# Exploring a minibinder's interface with a CdiI immunity protein

The target is the CdiI immunity protein domain-containing protein from Paludifilum halophilum.

Target sequence: MCDQEKIKDEMFDFLASEFHQDIESPEEALQELIRESDYIVLDNTLKFIKKFLELKISQEEKSEFIKEHACIYFPAIGMTPLEWLKKIATDLEQSVKVKKAEEKGR

Starting binder sequence: STRATLDRAEEVADEVEDEAKKSPESDKIVQRIRTATSNAKASGSAREIKKHINLIIALLRALLQEPVISEESKERIRELIVALEAVN

Predicted starting complex, target first:
């Protein structure tokens, strides 16, 4: 289905650009993304991550996609690729809430 | 220079276009390379430029796996990847 292909393209672009071969660590790359992005950008990122997680493909297929396109050695961070992406989504969701409050509260 | 290397990325996209159009998948990769290159040129920060360059490299590596791309064109793509890595 065309939606699946678009979601995978967005995920490819996100993983390749944000979790590339020259990052200090996956956690530092995530914190840089959060620090440098407004909440609208983070919310859009969260939306396509959630769509990817909801795709009707196997958990193994999702994990292999993440492993192939993120420059992360997952055994070193103690998580499977899918566990890591779910943690990323949780962290992004919290960051959106914090940034919205900061912008409205000044 | 980074700008000269990004100009080279556009040239390589032009050079492989006819081959890439033989496959919808390859054509889409080439168009995404063009978009990422345009975004890199329009970026105002080194951080954003680096992210777009890494995306271009990933897309070029995906293009290397496409059977419709000739070995001559694949060699040009490999040379471009080296150049992009050198400026990144």

Every structure and change in binding described here is predicted, not measured.

## Mutant 1

The binder receives lysine in place of Glu25, histidine in place of Lys50 and alanine in place of Arg61. Glu25, on helix 2, has no steady target contact. On helix 3, Lys50 rests against target His20 and forms a salt bridge with Asp22, while Arg61 grazes target Gln21. Do these mutations weaken or strengthen the binder's grip?

They greatly weaken the predicted grip, so the starting design remains the parent sequence. His50 still meets target His20 but loses the salt bridge, positions 25 and 61 make no lasting contact, and binder Lys51 leaves target Ser17. Histidine is mostly uncharged, so the missing charge pair may contribute.

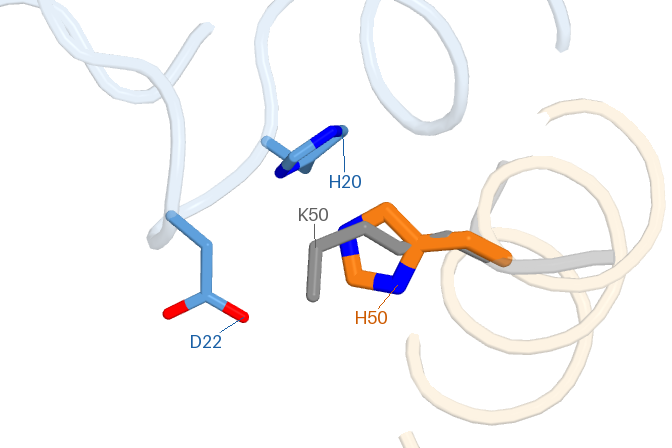
Histidine (orange) in place of binder Lys50 (gray), with target His20 and Asp22 in blue. Throughout, dashed lines are the polar contacts of just the one model drawn; a bond that most other predictions lack is treated as absent in the text.

## Mutant 2

Binder Arg32, on helix 2, forms salt bridges with target Asp9 and Asp13, and Leu55, on helix 3, lies against target Phe12 and Asp13. Is asparagine in place of Arg32, with phenylalanine in place of Leu55, an improvement?

No, it is predicted to be a large step backward. The mutant cannot be placed reliably on the target, so its contacts are unknown. Short, neutral asparagine probably cannot hold both aspartates, and phenylalanine may crowd its neighbors.

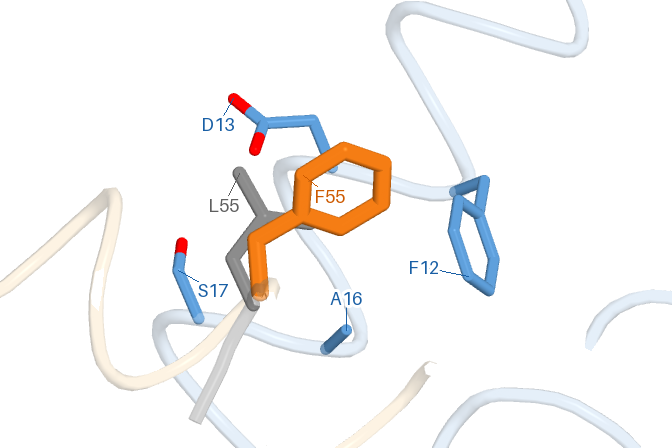
Phenylalanine in place of binder Leu55, near target Phe12, Asp13, Ala16 and Ser17.

## Mutant 3

While binder Arg32 pairs with the target's aspartates, Arg47 on helix 3 leans on target Glu32 and Glu36. Might a mutant with glutamine in place of Arg32 and asparagine in place of Arg47 bind more poorly?

Yes, much poorer binding is expected, and no dependable complex emerges. Two positive charges facing an acidic surface disappear together, a plausible cause.

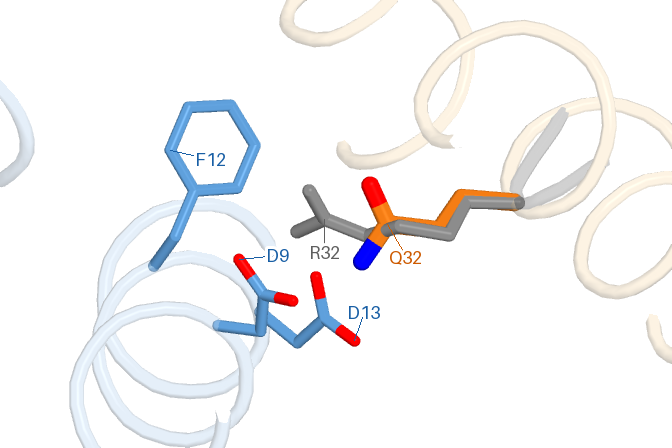
Glutamine in place of binder Arg32, overlaid on the parent complex near target Asp9, Phe12 and Asp13.

## Mutant 4

Binder Glu25 has no regular partner, whereas Arg47 touches target Glu32 and Glu36. Does arginine in place of Glu25, with lysine in place of Arg47, reduce binding?

No, it increases predicted binding, and both mutations enter the parent sequence. Lys47 forms a salt bridge with target Glu32, and binder Asn54 and Glu85 gain hydrogen bonds to target Gln21. Arg25 makes no steady contact, though trading a negative charge for a positive one may help attract the acidic target from a distance. Either mutation could be responsible.

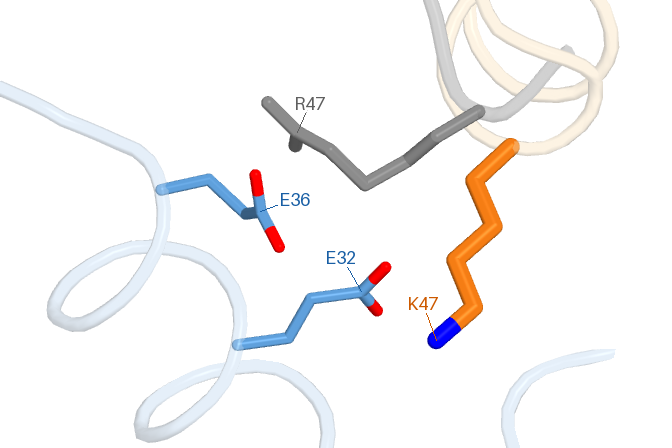
Lysine in place of binder Arg47, with target Glu32 and Glu36.

## Mutant 5

Binder Arg32 bridges target Asp9 and Asp13, and Leu59, on helix 3, sits against target Phe12. Does tyrosine in place of Arg32, with glutamine in place of Leu59, loosen or tighten the grip?

It loosens the modelled grip severely, leaving no trustworthy bound arrangement. Tyrosine cannot form salt bridges, and polar glutamine is probably a poorer partner than leucine for a phenyl ring.

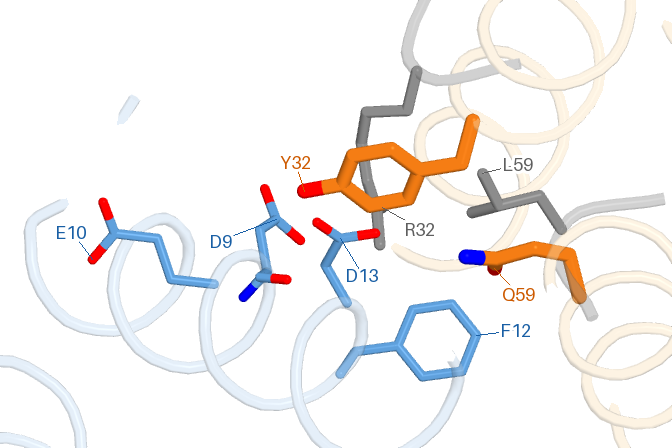
Tyrosine in place of binder Arg32 and glutamine in place of Leu59, near target Asp9, Phe12 and Asp13.

## Mutant 6

On helix 3, binder Lys50 touches target His20 and pairs with Asp22, while binder Lys51 touches target Ser17 and pairs with Glu18. Do tyrosine in place of Lys50 and histidine in place of Lys51 improve on the parent sequence?

No, computed binding falls a long way. The new contacts are uncertain, but exchanging flexible, positive side chains for largely neutral rings likely sacrifices attraction to the target's acids.

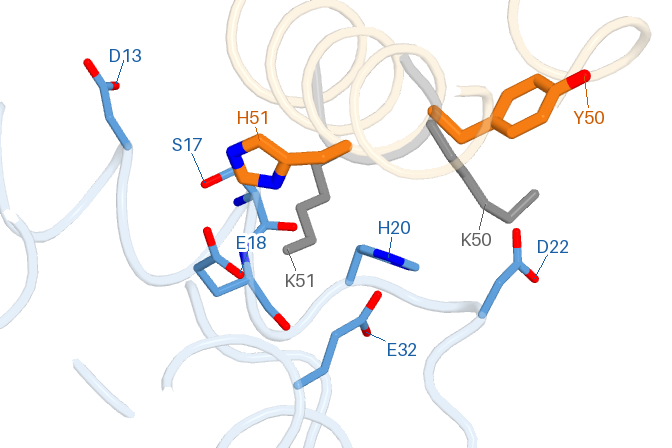
Tyrosine in place of binder Lys50 and histidine in place of Lys51, overlaid on the parent complex near target Ser17, Glu18, His20 and Asp22.

## Mutant 7

Binder Asn54, on helix 3, meets target His20 and hydrogen-bonds to Gln21. Binder Ala42 (helix 2) and Ala62 (helix 3) have no stable contacts. Might glutamate in place of Ala42, arginine in place of Asn54 and methionine in place of Ala62 impair binding?

Yes, far weaker binding is expected, with no clear docking position. Arginine may fit asparagine's polar site badly, and the acidic target may repel the added glutamate.

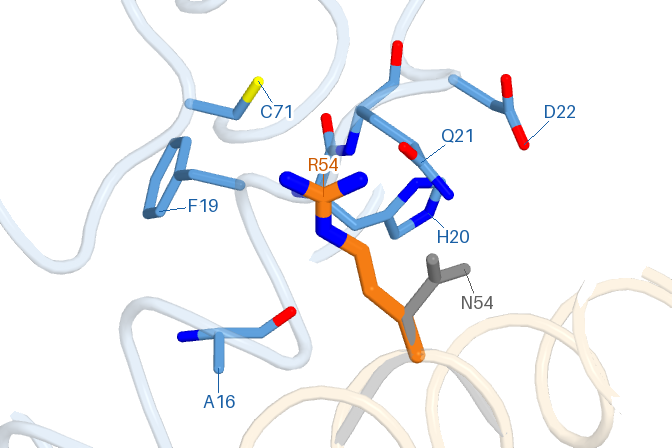
Arginine in place of binder Asn54, overlaid on the parent complex near target His20, Gln21 and Asp22.

## Mutant 8

Binder Arg32 forms salt bridges with target Asp9 and Asp13, Lys50 with target Asp22, and Lys51 with target Glu18. Do tyrosine in place of Arg32, leucine in place of Lys50 and arginine in place of Lys51 reduce binding?

Yes, predicted binding drops sharply, and the interface is unresolved. Keeping the charge at position 51 apparently cannot offset the losses at the other two.

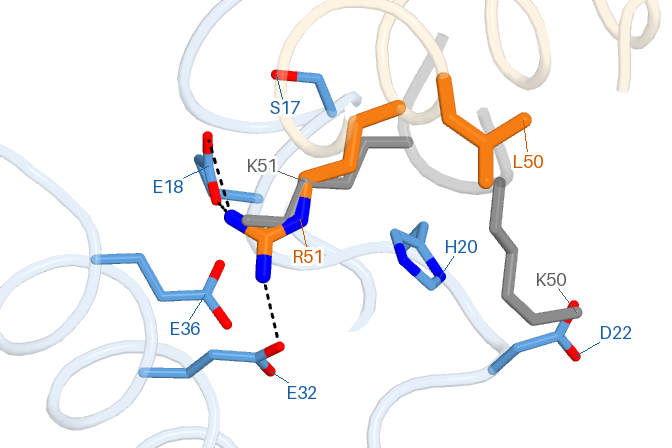
Leucine in place of binder Lys50 and arginine in place of Lys51, near target Ser17, Glu18, His20 and Asp22.

## Mutant 9

Binder Lys28, on helix 2, shares target Asp9 with Arg32, and binder Glu85, on helix 4, hydrogen-bonds to target Gln21. What happens to the grip with histidine in place of Lys28, tyrosine in place of Arg32 and glutamine in place of Glu85?

It is predicted to weaken greatly, and no convincing complex forms. Target Asp9 is deprived of both positive partners, which may explain the loss.

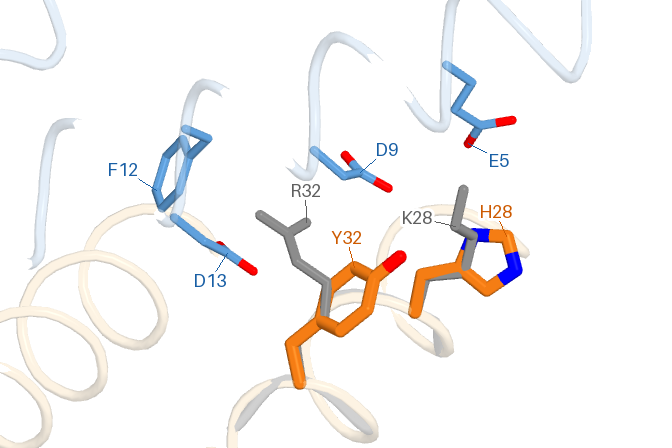
Histidine in place of binder Lys28 and tyrosine in place of Arg32, overlaid on the parent complex near target Glu5, Asp9 and Asp13.

## Mutant 10

Binder Lys28 pairs with target Asp9, and Asn54 engages target His20 and Gln21. Is valine in place of Lys28, with arginine in place of Asn54, an improvement?

No, it is a major setback in modelled binding, without a reliable structure to inspect. Valine offers an aspartate neither charge nor a side-chain hydrogen bond. Arg54 comes under suspicion again, though it is not tested alone.

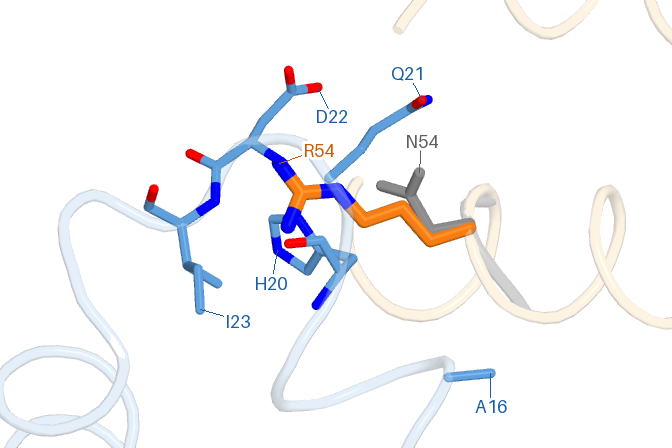
Arginine in place of binder Asn54, overlaid on the parent complex near target His20, Gln21, Asp22 and Ile23.

## Mutant 11

Binder Lys51 contacts target Ser17 and Glu18, and Ala58, on helix 3, nestles against target Phe12. Might arginine in place of Lys51 and valine in place of Ala58 make a poorer binder?

Yes, a far poorer one is expected, and its placement is uncertain. Both mutations preserve chemical character but add bulk, which suggests a problem of fit. Branched valine may crowd target Phe12, and it also favors helices less than alanine does.

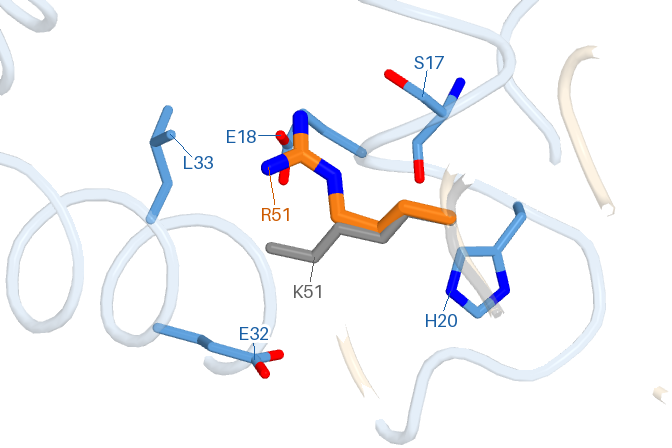
Arginine in place of binder Lys51, overlaid on the parent complex near target Ser17, Glu18 and Glu32.

## Mutant 12

Binder Lys51 pairs with target Glu18, Leu55 covers target Phe12 and Asp13, and the terminal loop residue Asn88 brushes target Gln21 and Asp22. Do alanine in place of Lys51, histidine in place of Leu55 and serine in place of Asn88 reduce binding?

Yes, they reduce computed binding greatly, and no bound geometry is credible. Removing a salt bridge while making a hydrophobic contact more polar is a likely cause.

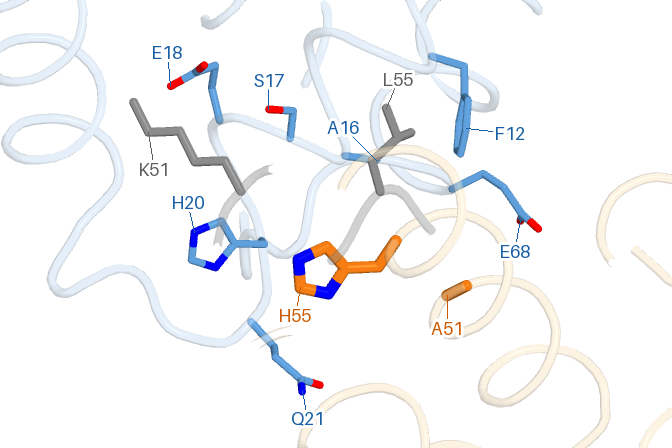
Alanine in place of binder Lys51 and histidine in place of Leu55, near target Phe12, Ser17 and Glu18.

## Mutant 13

Binder Arg32 holds target Asp9 and Asp13, while Asn54 meets target His20 and Gln21. Does glutamate in place of Arg32, with serine in place of Asn54, weaken or strengthen the grip?

It weakens the predicted grip drastically. The contacts cannot be read with confidence, but glutamate should repel the aspartates, and serine may be too short to reach target Gln21.

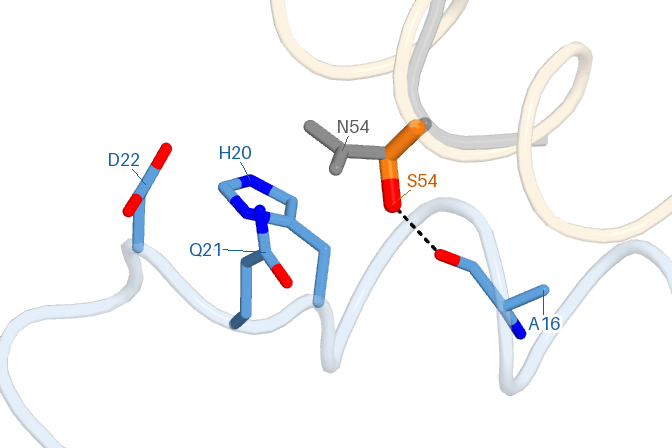
Serine in place of binder Asn54, near target Ala16, His20, Gln21 and Asp22.

## Mutant 14

Binder Lys51 has a salt bridge to target Glu18, and Asn54 a hydrogen bond to target Gln21. Are threonine in place of Lys51 and leucine in place of Asn54 a step forward?

No, they are predicted to be a long step back, with no settled binding position. Threonine has no charge and leucine's side chain cannot hydrogen-bond, so both links are presumably lost.

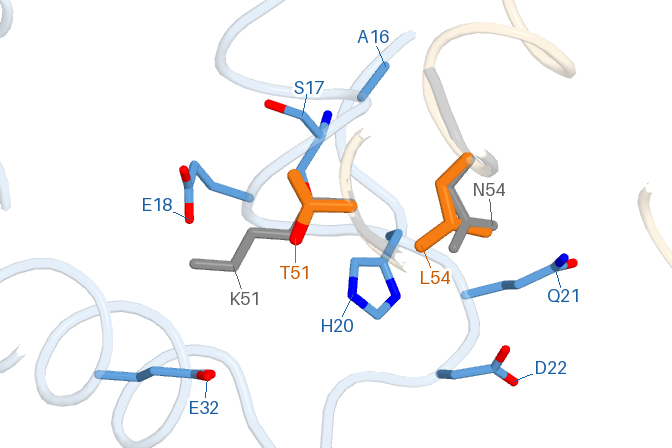
Threonine in place of binder Lys51 and leucine in place of Asn54, overlaid on the parent complex near target Glu18, His20 and Gln21.

## Mutant 15

Binder Lys28 pairs with target Asp9, Asn54 contacts target His20 and Gln21, and binder Ala62 has no steady partner. Might histidine in place of Lys28, tyrosine in place of Asn54 and serine in place of Ala62 give poorer binding?

No, better binding is expected, and all three mutations join the parent sequence. His28 lies against target Glu5 and Asp9 and hydrogen-bonds to both. Tyr54 spreads across target His20, Gln21 and Asp22, with a hydrogen bond to Asp22, while Ser62 only skims target Phe12.

Elsewhere, binder Lys47 and Lys51 gain salt bridges to target Glu36. Lys51 leaves target Ser17, and Lys50 gives up its contact with target His20 and its bridge to Asp22, so that bridge appears dispensable here. Tyrosine's broad ring and polar tip plausibly suit the target's loop, but the credit belongs to the three mutations together.

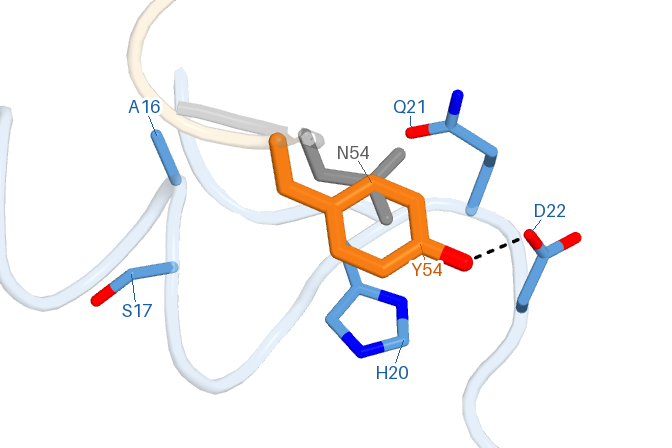
Tyrosine in place of binder Asn54, with target His20, Gln21 and Asp22.

## Mutant 16

Binder Arg32 now adds a hydrogen bond with the backbone of target Asp9 to its salt bridges. Lys51 pairs with target Glu18 and Glu36, and Leu59 touches target Phe12. Do glutamine in place of Arg32, threonine in place of Lys51 and threonine in place of Leu59 reduce binding?

Yes, modelled binding falls steeply, and the complex is poorly defined. Losing two charges and some hydrophobic surface probably undermines several parts of the interface at once.

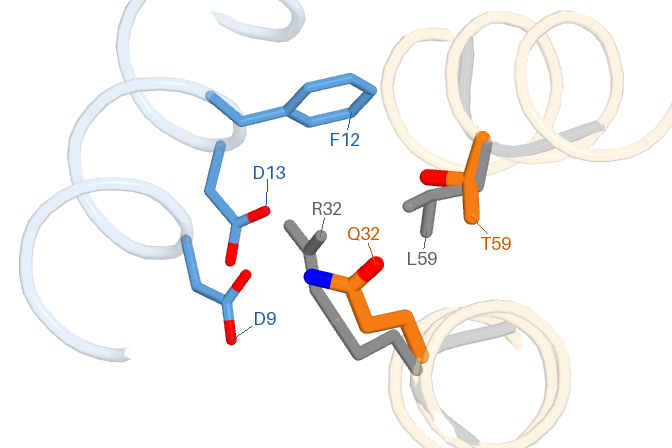
Glutamine in place of binder Arg32 and threonine in place of Leu59, overlaid on the parent complex near target Asp9, Phe12 and Asp13.

## Mutant 17

Binder Lys47 bridges target Glu32 and Glu36, Lys51 bridges target Glu18 and Glu36, and binder Glu85 now only grazes target Gln21. Do arginine in place of Lys47, glutamine in place of Lys51 and valine in place of Glu85 weaken or strengthen the grip?

Neither: the predicted grip is essentially unchanged, and the parent sequence stays. Arg47 forms salt bridges with target Glu18 and Glu32 and rests on Glu36. Gln51 touches target Ser17 and hydrogen-bonds to Glu18, while Val85 has no lasting contact. Arginine seems to take over the charge pairing that position 51 gives up.

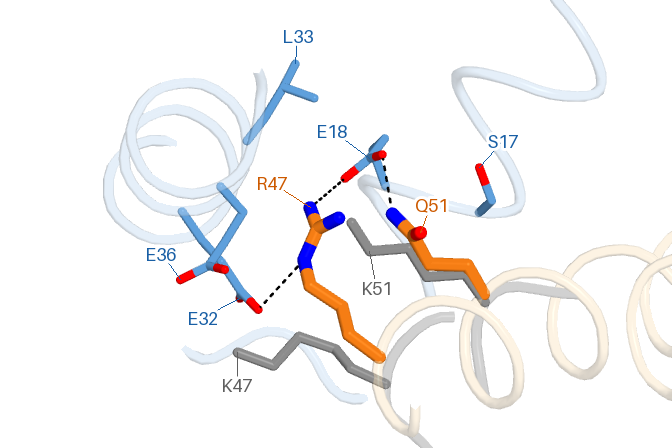
Arginine in place of binder Lys47 and glutamine in place of Lys51, with target Ser17, Glu18, Glu32 and Glu36.

## Mutant 18

Binder Arg32 pairs with target Asp9 and Asp13, and Lys47 with target Glu32 and Glu36. Is tyrosine in place of Arg32, with aspartate in place of Lys47, an improvement?

No, computed binding is far worse, and no reliable arrangement appears. One acidic patch loses its positive partner, and the other probably repels the new aspartate.

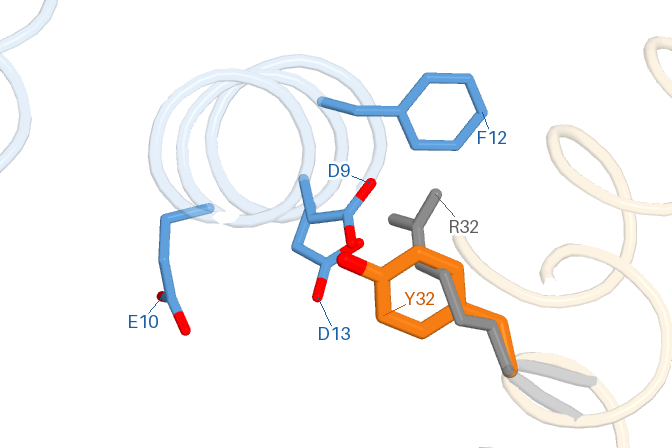
Tyrosine in place of binder Arg32, overlaid on the parent complex near target Asp9, Glu10, Phe12 and Asp13.

## Mutant 19

Binder Tyr54 spans target His20, Gln21 and Asp22, and Ala58 abuts target Phe12. Might leucine in place of Tyr54 and serine in place of Ala58 lead to poorer binding?

Yes, much poorer binding is expected, with contacts too uncertain to describe. Leucine lacks tyrosine's ring and hydroxyl, and serine puts a polar group beside a nonpolar ring, so either could be costly.

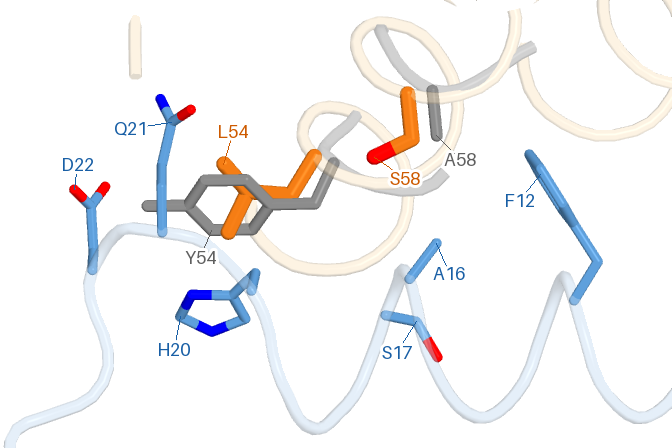
Leucine in place of binder Tyr54 and serine in place of Ala58, near target Phe12, His20, Gln21 and Asp22.

## What this target wants from a binder

The best design is mutant 15, predicted to bind far better than the start. It carries arginine in place of Glu25, histidine in place of Lys28, lysine in place of Arg47, tyrosine in place of Asn54 and serine in place of Ala62.

Final binder sequence: STRATLDRAEEVADEVEDEAKKSPRSDHIVQRIRTATSNAKASGSAKEIKKHIYLIIALLRSLLQEPVISEESKERIRELIVALEAVN

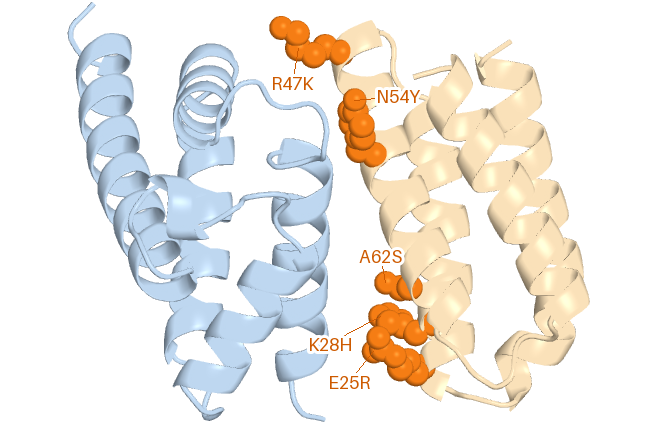
The final complex, with the target pale blue, the binder pale orange and side chains that differ from the start as orange spheres.

Every mutant combines mutations, so preferences at single positions are inferences. The predictions favor positive side chains facing the target's two acidic patches. On binder helix 2, Arg32 holds target Asp9 and Asp13, and every mutant replacing it fares far worse. Beside it, His28 supplies hydrogen bonds to target Glu5 and Asp9. On helix 3, Lys47 and Lys51 serve target Glu18, Glu32 and Glu36, although arginine at 47 with glutamine at 51 does about as well.

Around target Phe12, the predictions favor the binder's nonpolar Leu55 and Leu59 with a small Ala58. At the target loop from His20 to Asp22, they favor a design with tyrosine at binder position 54, offering both a broad surface and a hydrogen bond.

They disfavor designs with neutral or acidic residues at binder positions 32 and 47, polar or bulkier replacements around target Phe12, and arginine, serine or leucine at binder position 54.